The binder covered a largely helical surface of the LigA subunit domain-containing protein of a bacterial LigAB extradiol ring-cleavage dioxygenase. That surface ran from a cluster of arginines, across a hydrophobic patch, and along the target's C-terminal helix. Every structure and binding outcome described here came from prediction, and none was measured.

Target sequence: MGNVERCDKTLPVNEMIFYVRRDARLRERWTTDLEGLCREFGLSRPEYEALRDKDVRRLNEMGVHQYLIPQILRLFYGAALNANTHPALEAYQRAFPEETAKAFALAERLERRTRS

Starting minibinder, 83 residues: SKLRAFIIALFIAVALVAYGNEKVASAIFDELEKILKEEFGLDDPAFIEDYRNFRENVFKAPTAEEKADHMDDFLEKLLEALQ

Modelled complex:
Amino acid sequence: MGNVERCDKTLPVNEMIFYVRRDARLRERWTTDLEGLCREFGLSRPEYEALRDKDVRRLNEMGVHQYLIPQILRLFYGAALNANTHPALEAYQRAFPEETAKAFALAERLERRTRS
Amino acid sequence: SKLRAFIIALFIAVALVAYGNEKVASAIFDELEKILKEEFGLDDPAFIEDYRNFRENVFKAPTAEEKADHMDDFLEKLLEALQ
Repeated sequence: MGNVERCDKTLPVNEMIFYVRRDARLRERWTTDLEGLCREFGLSRPEYEALRDKDVRRLNEMGVHQYLIPQILRLFYGAALNANTHPALEAYQRAFPEETAKAFALAERLERRTRS
Repeated sequence: SKLRAFIIALFIAVALVAYGNEKVASAIFDELEKILKEEFGLDDPAFIEDYRNFRENVFKAPTAEEKADHMDDFLEKLLEALQ
């Protein structure tokens, strides 16, 4: 099983993200009427509440695909970068601190190698 | 959780390109290619070509949003490849 469109159709949040990614009007509703958007796509009350609260750890526990987590965080925090911060990455770090620590450790090791 | 760590490292690399830190980002992309082959068993030449095309598109894309779109496209292919 490897059909992304089939996987998107079996989980309401996956389907919602698929269309939101491709439709600017739906993207605007993410900010203006998230509850209505979730209702239209048939998210359960717990799924809507996890999204409302930006609780991506809870969403992952409920079955949201790991590959969608960065996209969900960017829908909330944007892709725009502030000076020394990346809010979506910081939210990812808060939700999954052990995996984030491994990724930063890798980046730090590679940074040292490229300097010397 | 190997997959989640990979996704976070990929996100970091894409962000570093957007910040203009291309040397470190390239090193991370090189290491992640090895991880795809060695840890995930994804050594099919067509898949690795898709990864390298995605990497090139991240460098070429003019905005952070377009770079993130390329990452999302690649992650969909990765999910399909891993089932």

The binder's helix 1 laid I7, I8, F11 and I12 against the patch around target P70, L89, Y92 and A103. Helix 2 followed the target's C-terminal helix, while acidic residues on helix 4 faced target R21, R22 and R74. Each candidate was built on the current lead, initially this design, and compared with it.

F11V/A27F changed a helix 1 ring nestled among target P70, H86, A88, L89 and Y92, and a helix 2 alanine that grazed target L110 and T114. Predicted affinity fell sharply. The binder could not be placed reliably, perhaps because valine left the ring's pocket underfilled, although the added bulk at 27 may also have mattered.

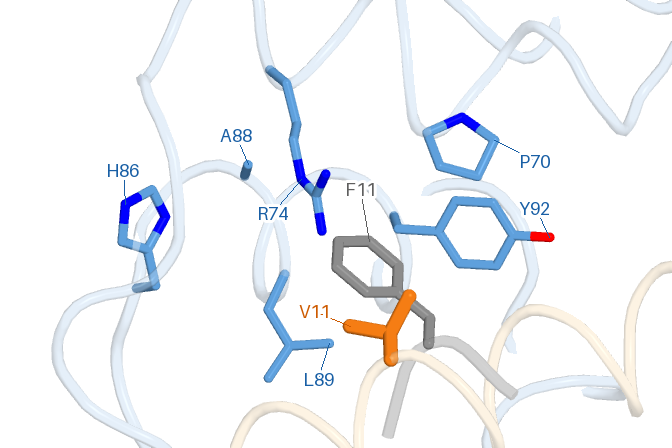
F11V among target P70, H86, L89 and Y92, with the old side chain gray, the new one orange and target residues blue. Each close-up shows one of several predicted models, with close polar atoms joined by dashes; the description keeps to bonds found in a majority of the models.

In D72G/D73W, two helix 4 aspartates were replaced: D72 had touched target Q71 and paired with target R74, and D73 had paired with target R21. The result was a large predicted loss, with no dependable bound structure. Removing two salt bridges was a plausible cause, and glycine may also have loosened the helix.

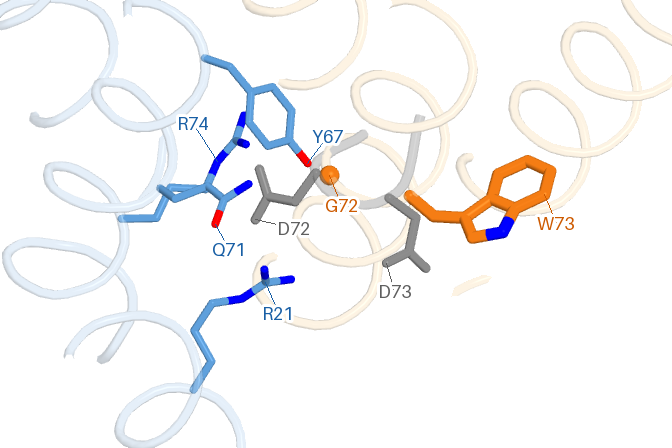
D72G/D73W beside target R21, Y67, Q71 and R74.

Y19H/K23Q altered two hydrogen-bonding residues. Binder Y19 had rested on target L81 and bonded to the backbone of target T85, while binder K23 had bonded to that of target T114. The pair was predicted to be damaging. The binder's placement became uncertain, so no contacts explained which substitution mattered.

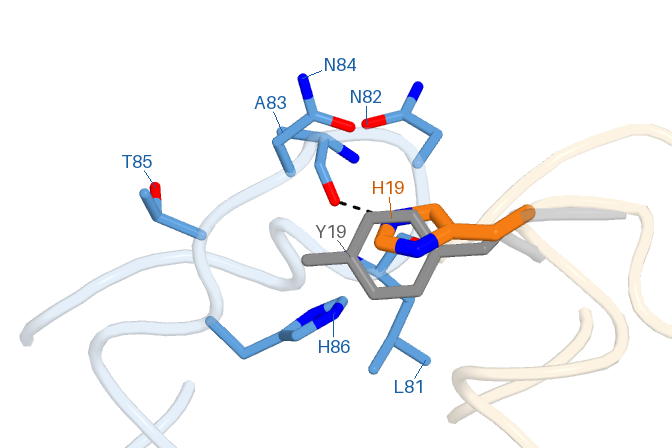
Y19H near target L81, N82 and T85.

The candidate A5K/V24E put charges where binder A5 had touched target E99 and binder V24 had touched target E111. Predicted affinity fell steeply, and no convincing complex emerged. Glutamate at 24 may have been repelled by target E111, but its effect could not be separated from the lysine's.

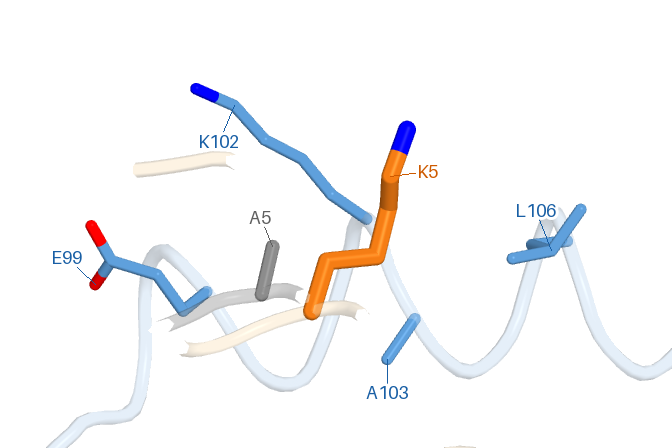
A5K beside target E99, K102, A103 and L106.

A27E/E80Q changed the alanine at the edge of target L110 and T114, and a helix 4 glutamate with no lasting target contact. It was predicted to be tolerated, with essentially no change, and was not carried forward. Binder E27 lay more fully against both target residues, while binder K23 lost its hydrogen bond, possibly an even trade.

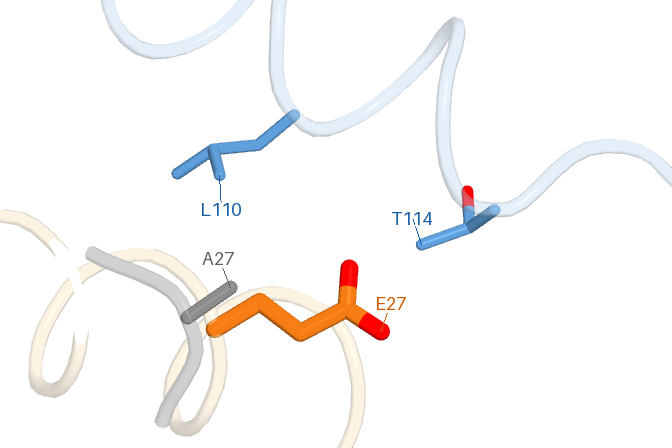
A27E next to target L110 and T114.

E31R/D72H replaced a helix 2 glutamate lying on target L106 and L110, along with the aspartate paired with target R74. A large predicted loss followed, without a reliable binding arrangement. Histidine is mostly uncharged and probably could not maintain the salt bridge, though the charge reversal at 31 may have contributed.

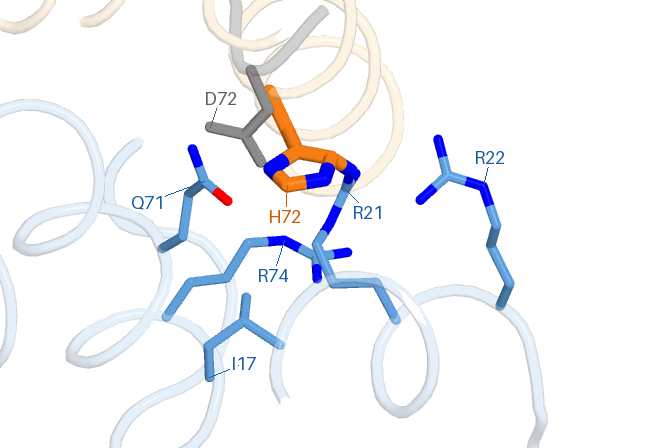
D72H near target R21, Q71 and R74.

I28L/D72E reshaped a helix 2 side chain touching target A107 and L110, and lengthened the acid facing target Q71 and R74. Predicted affinity rose, and this candidate became the current lead. Binder L28 met target L106 and L110, and binder E72 bridged both target R21 and R74. Binder E65 and D69 also gained polar interactions with target R74, although binder F11 lost contact with target P70. Glutamate's extra reach plausibly suited the arginine cluster, but neither substitution was tried alone.

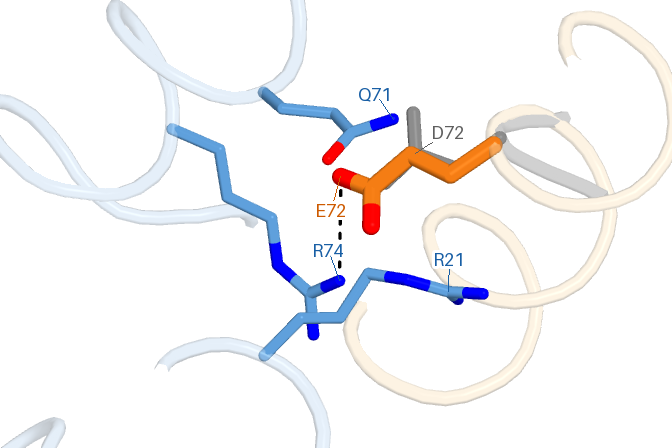
D72E with target R21, Q71 and R74.

S1H/E65I changed the N-terminal serine, which had a backbone hydrogen bond to target E99, and a helix 4 glutamate that touched target A79 and held target R74 through a salt bridge and a backbone hydrogen bond. This was predicted to be severely damaging. Histidine touched target E99 without the bond, isoleucine only skimmed its neighbors, and binder Y19 and K23 lost hydrogen bonds too. The likely cost was the combined loss of polar anchors.

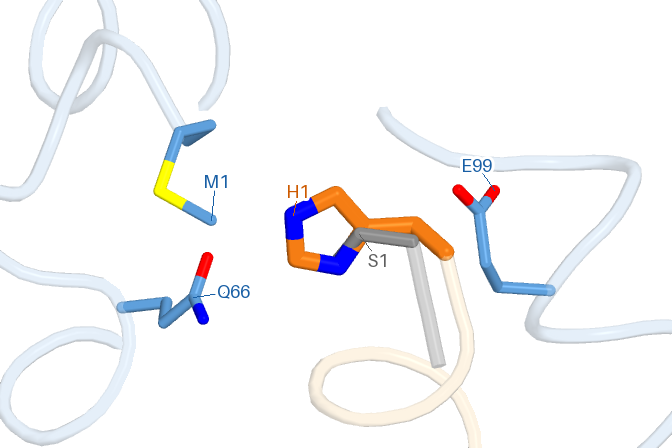
S1H near target M1, Q66 and E99.

A15V/E65Y enlarged a helix 1 alanine resting on target L81 and exchanged the same glutamate beside target R74 for an aromatic ring. Predicted affinity fell a long way, and the binder found no well-defined position. As with isoleucine, losing the charge at 65 may have hurt, and valine may also have crowded target L81.

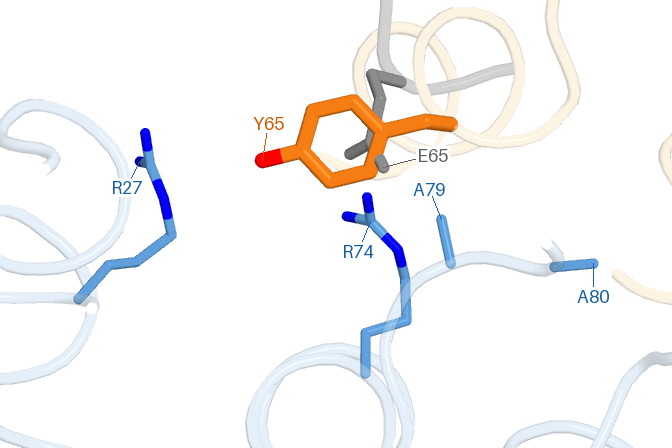
E65Y beside target R74, A79 and A80.

With I8N/A27M, the substitutions fell on an isoleucine set among target Y92, E99, T100 and A103, and on the alanine bordering target L110 and T114. The predicted loss was large. Binder N8 hydrogen-bonded to target T100 and binder M27 reached target L110, R113 and T114, while binder K23 lost its hydrogen bond. The new contacts probably could not repay the cost of putting a polar amide in a hydrophobic site.

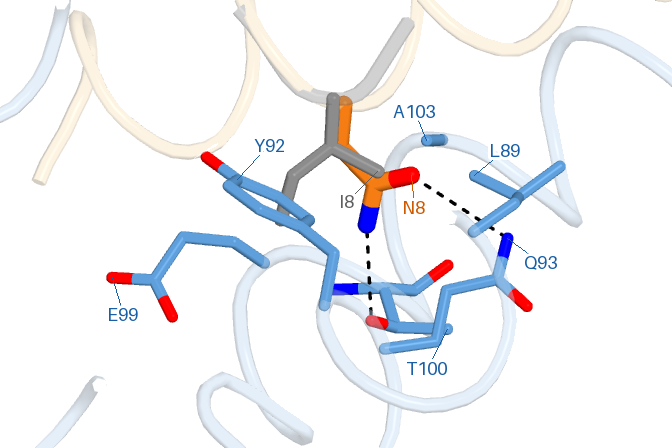
I8N among target Y92, E99, T100 and A103.

L28K/L79Y replaced two leucines, one against target L106 and L110, the other on helix 4 against target Y67. The combination was predicted to be highly damaging. Tyrosine kept the contact with target Y67, but lysine turned to target T114 and formed a salt bridge with target E111. The whole binder shifted, losing contacts with target F96 and E99, which suggested that a nonpolar residue at 28 had helped keep it in register.

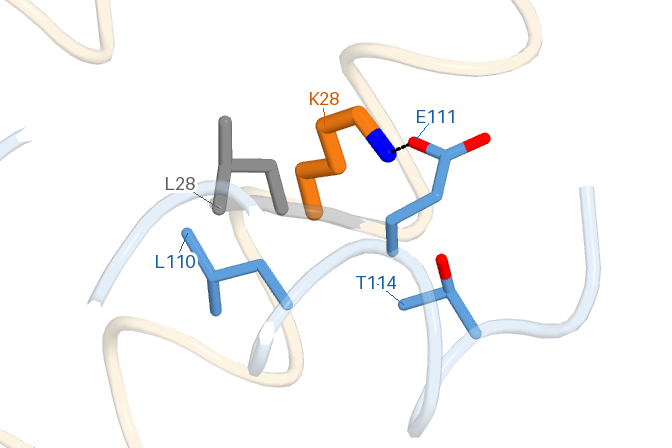
L28K near target L110, E111 and T114, with the old binder laid onto the new pose.

I8M alone exchanged the branched side chain among target Y92, E99, T100 and A103 for a longer, flexible one. Predicted affinity fell markedly. Methionine reached target L89 and F104, while binder F11 traded target A88 for P70. These contacts did not explain the loss, though the asparagine and methionine results together hinted that isoleucine's shape mattered.

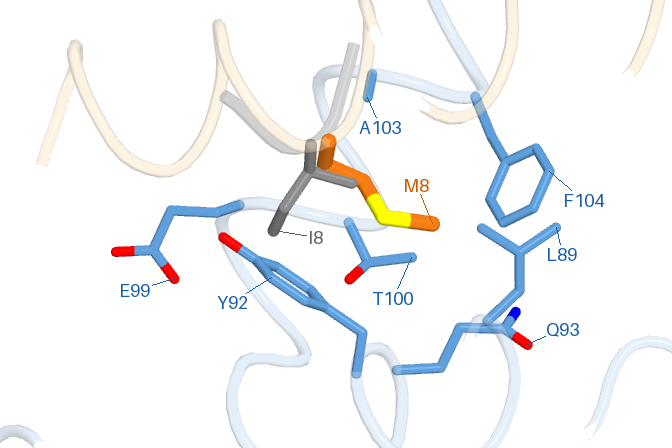
I8M among target L89, Y92, A103 and F104.

V24K placed a positive charge on helix 2, where valine had leaned on target E111. It brought a large predicted loss and left no trustworthy model of the complex. Since candidates with either charge at 24 fared badly, repulsion alone seemed insufficient, and the position probably favored a compact nonpolar residue.

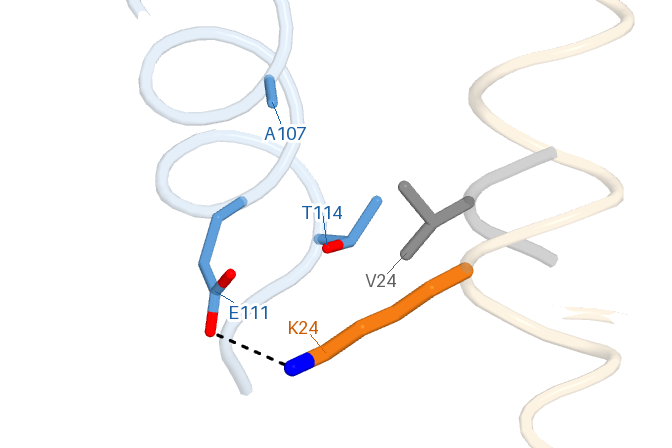
V24K beside target A107, E111 and T114.

I7F introduced a ring where the helix 1 isoleucine had fitted against target Q66, Y67 and P70. The substitution was predicted to be strongly damaging. No bound arrangement could be assigned with confidence, possibly because the rigid ring was too bulky for the space.

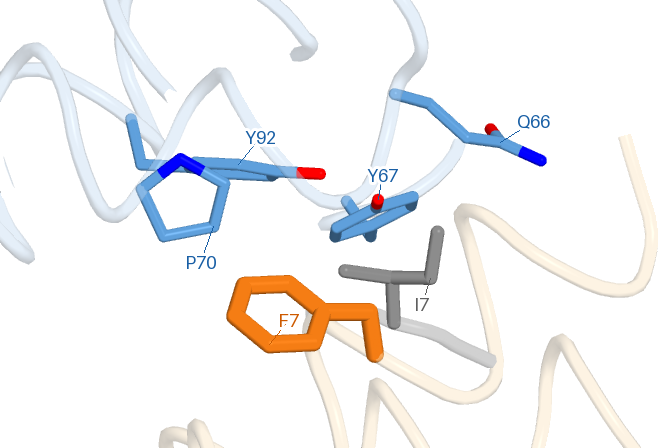
I7F among target Q66, Y67, P70 and Y92.

A5V/Y19A enlarged the alanine on target E99 and trimmed the tyrosine, which in the current lead touched target L81, N82 and A83 and bonded to the N82 backbone. A predicted gain made this the current lead. Binder V5 spanned target E99, K102 and A103, whereas binder A19 only brushed target A83, and binder F11 lost contact with target Y92. Valine's broader packing may have helped, or removing the ring may have eased the fit. The tyrosine's contacts were dispensable in this combination.

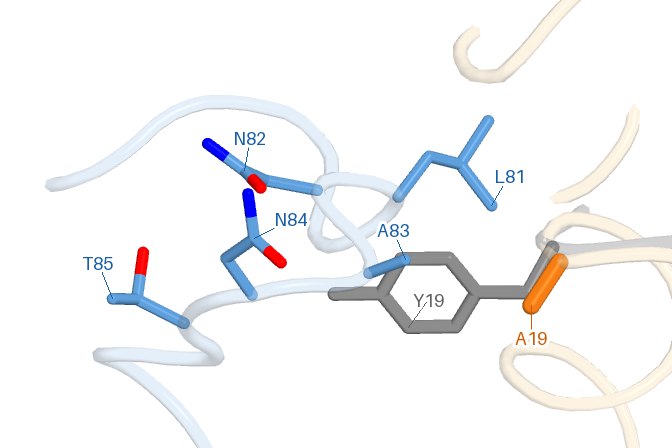
Y19A beside target L81, N82 and A83.

L79H put a polar ring in place of the helix 4 leucine lying against target H65 and Y67. Predicted affinity rose, and the substitution was kept. Histidine touched the same two residues, while binder I8 lost contact with target E99 and binder E76 lost its salt bridge to target R21. The contacts offered no clear explanation, though a small ring may have suited its two aromatic neighbors.

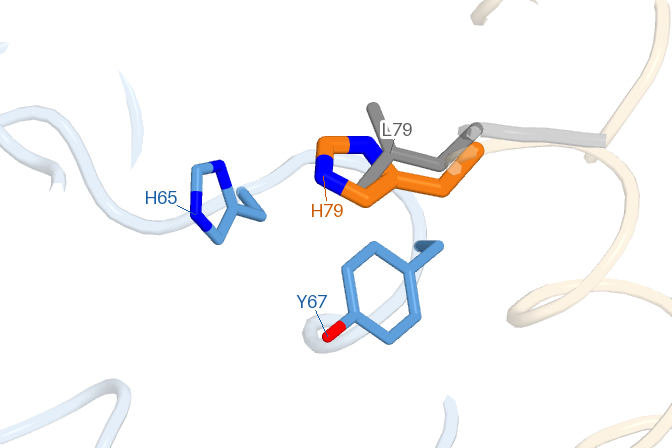
L79H next to target H65 and Y67.

The best design overall carried A5V/Y19A/I28L/D72E/L79H, a large predicted gain over the start, with a confidently modelled interface.

Its sequence: SKLRVFIIALFIAVALVAAGNEKVASALFDELEKILKEEFGLDDPAFIEDYRNFRENVFKAPTAEEKADHMEDFLEKLHEALQ

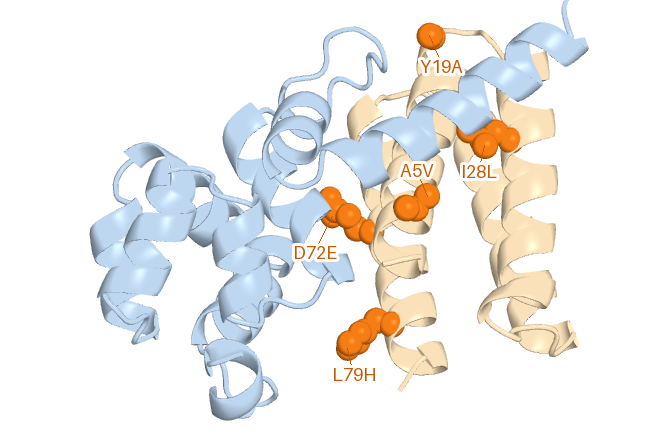
The final complex, with the target pale blue, the binder pale orange and side chains that differ from the start as orange spheres.

Against this target, the predictions favored a closely fitted hydrophobic face on binder helix 1: isoleucines at 7 and 8 and, less directly established, phenylalanine at 11. Binder I12 and R4, the latter paired with target E99, also made extensive contacts but were never varied. Along the target's C-terminal helix, they favored nonpolar binder residues, valine at 24 and leucine at 28. Facing target R21 and R74, they favored an acidic helix 4, with E65, D69, E72 and D73. At the binder's edges, histidine at 79 was predicted to be advantageous, as was valine at 5 together with alanine at 19.

The clearest things to avoid were phenylalanine at 7, methionine at 8 and lysine at 24, each a large predicted loss on its own. Paired substitutions also argued against shrinking binder F11, making position 8 polar, charging position 28, or removing the acids that faced the target's arginines.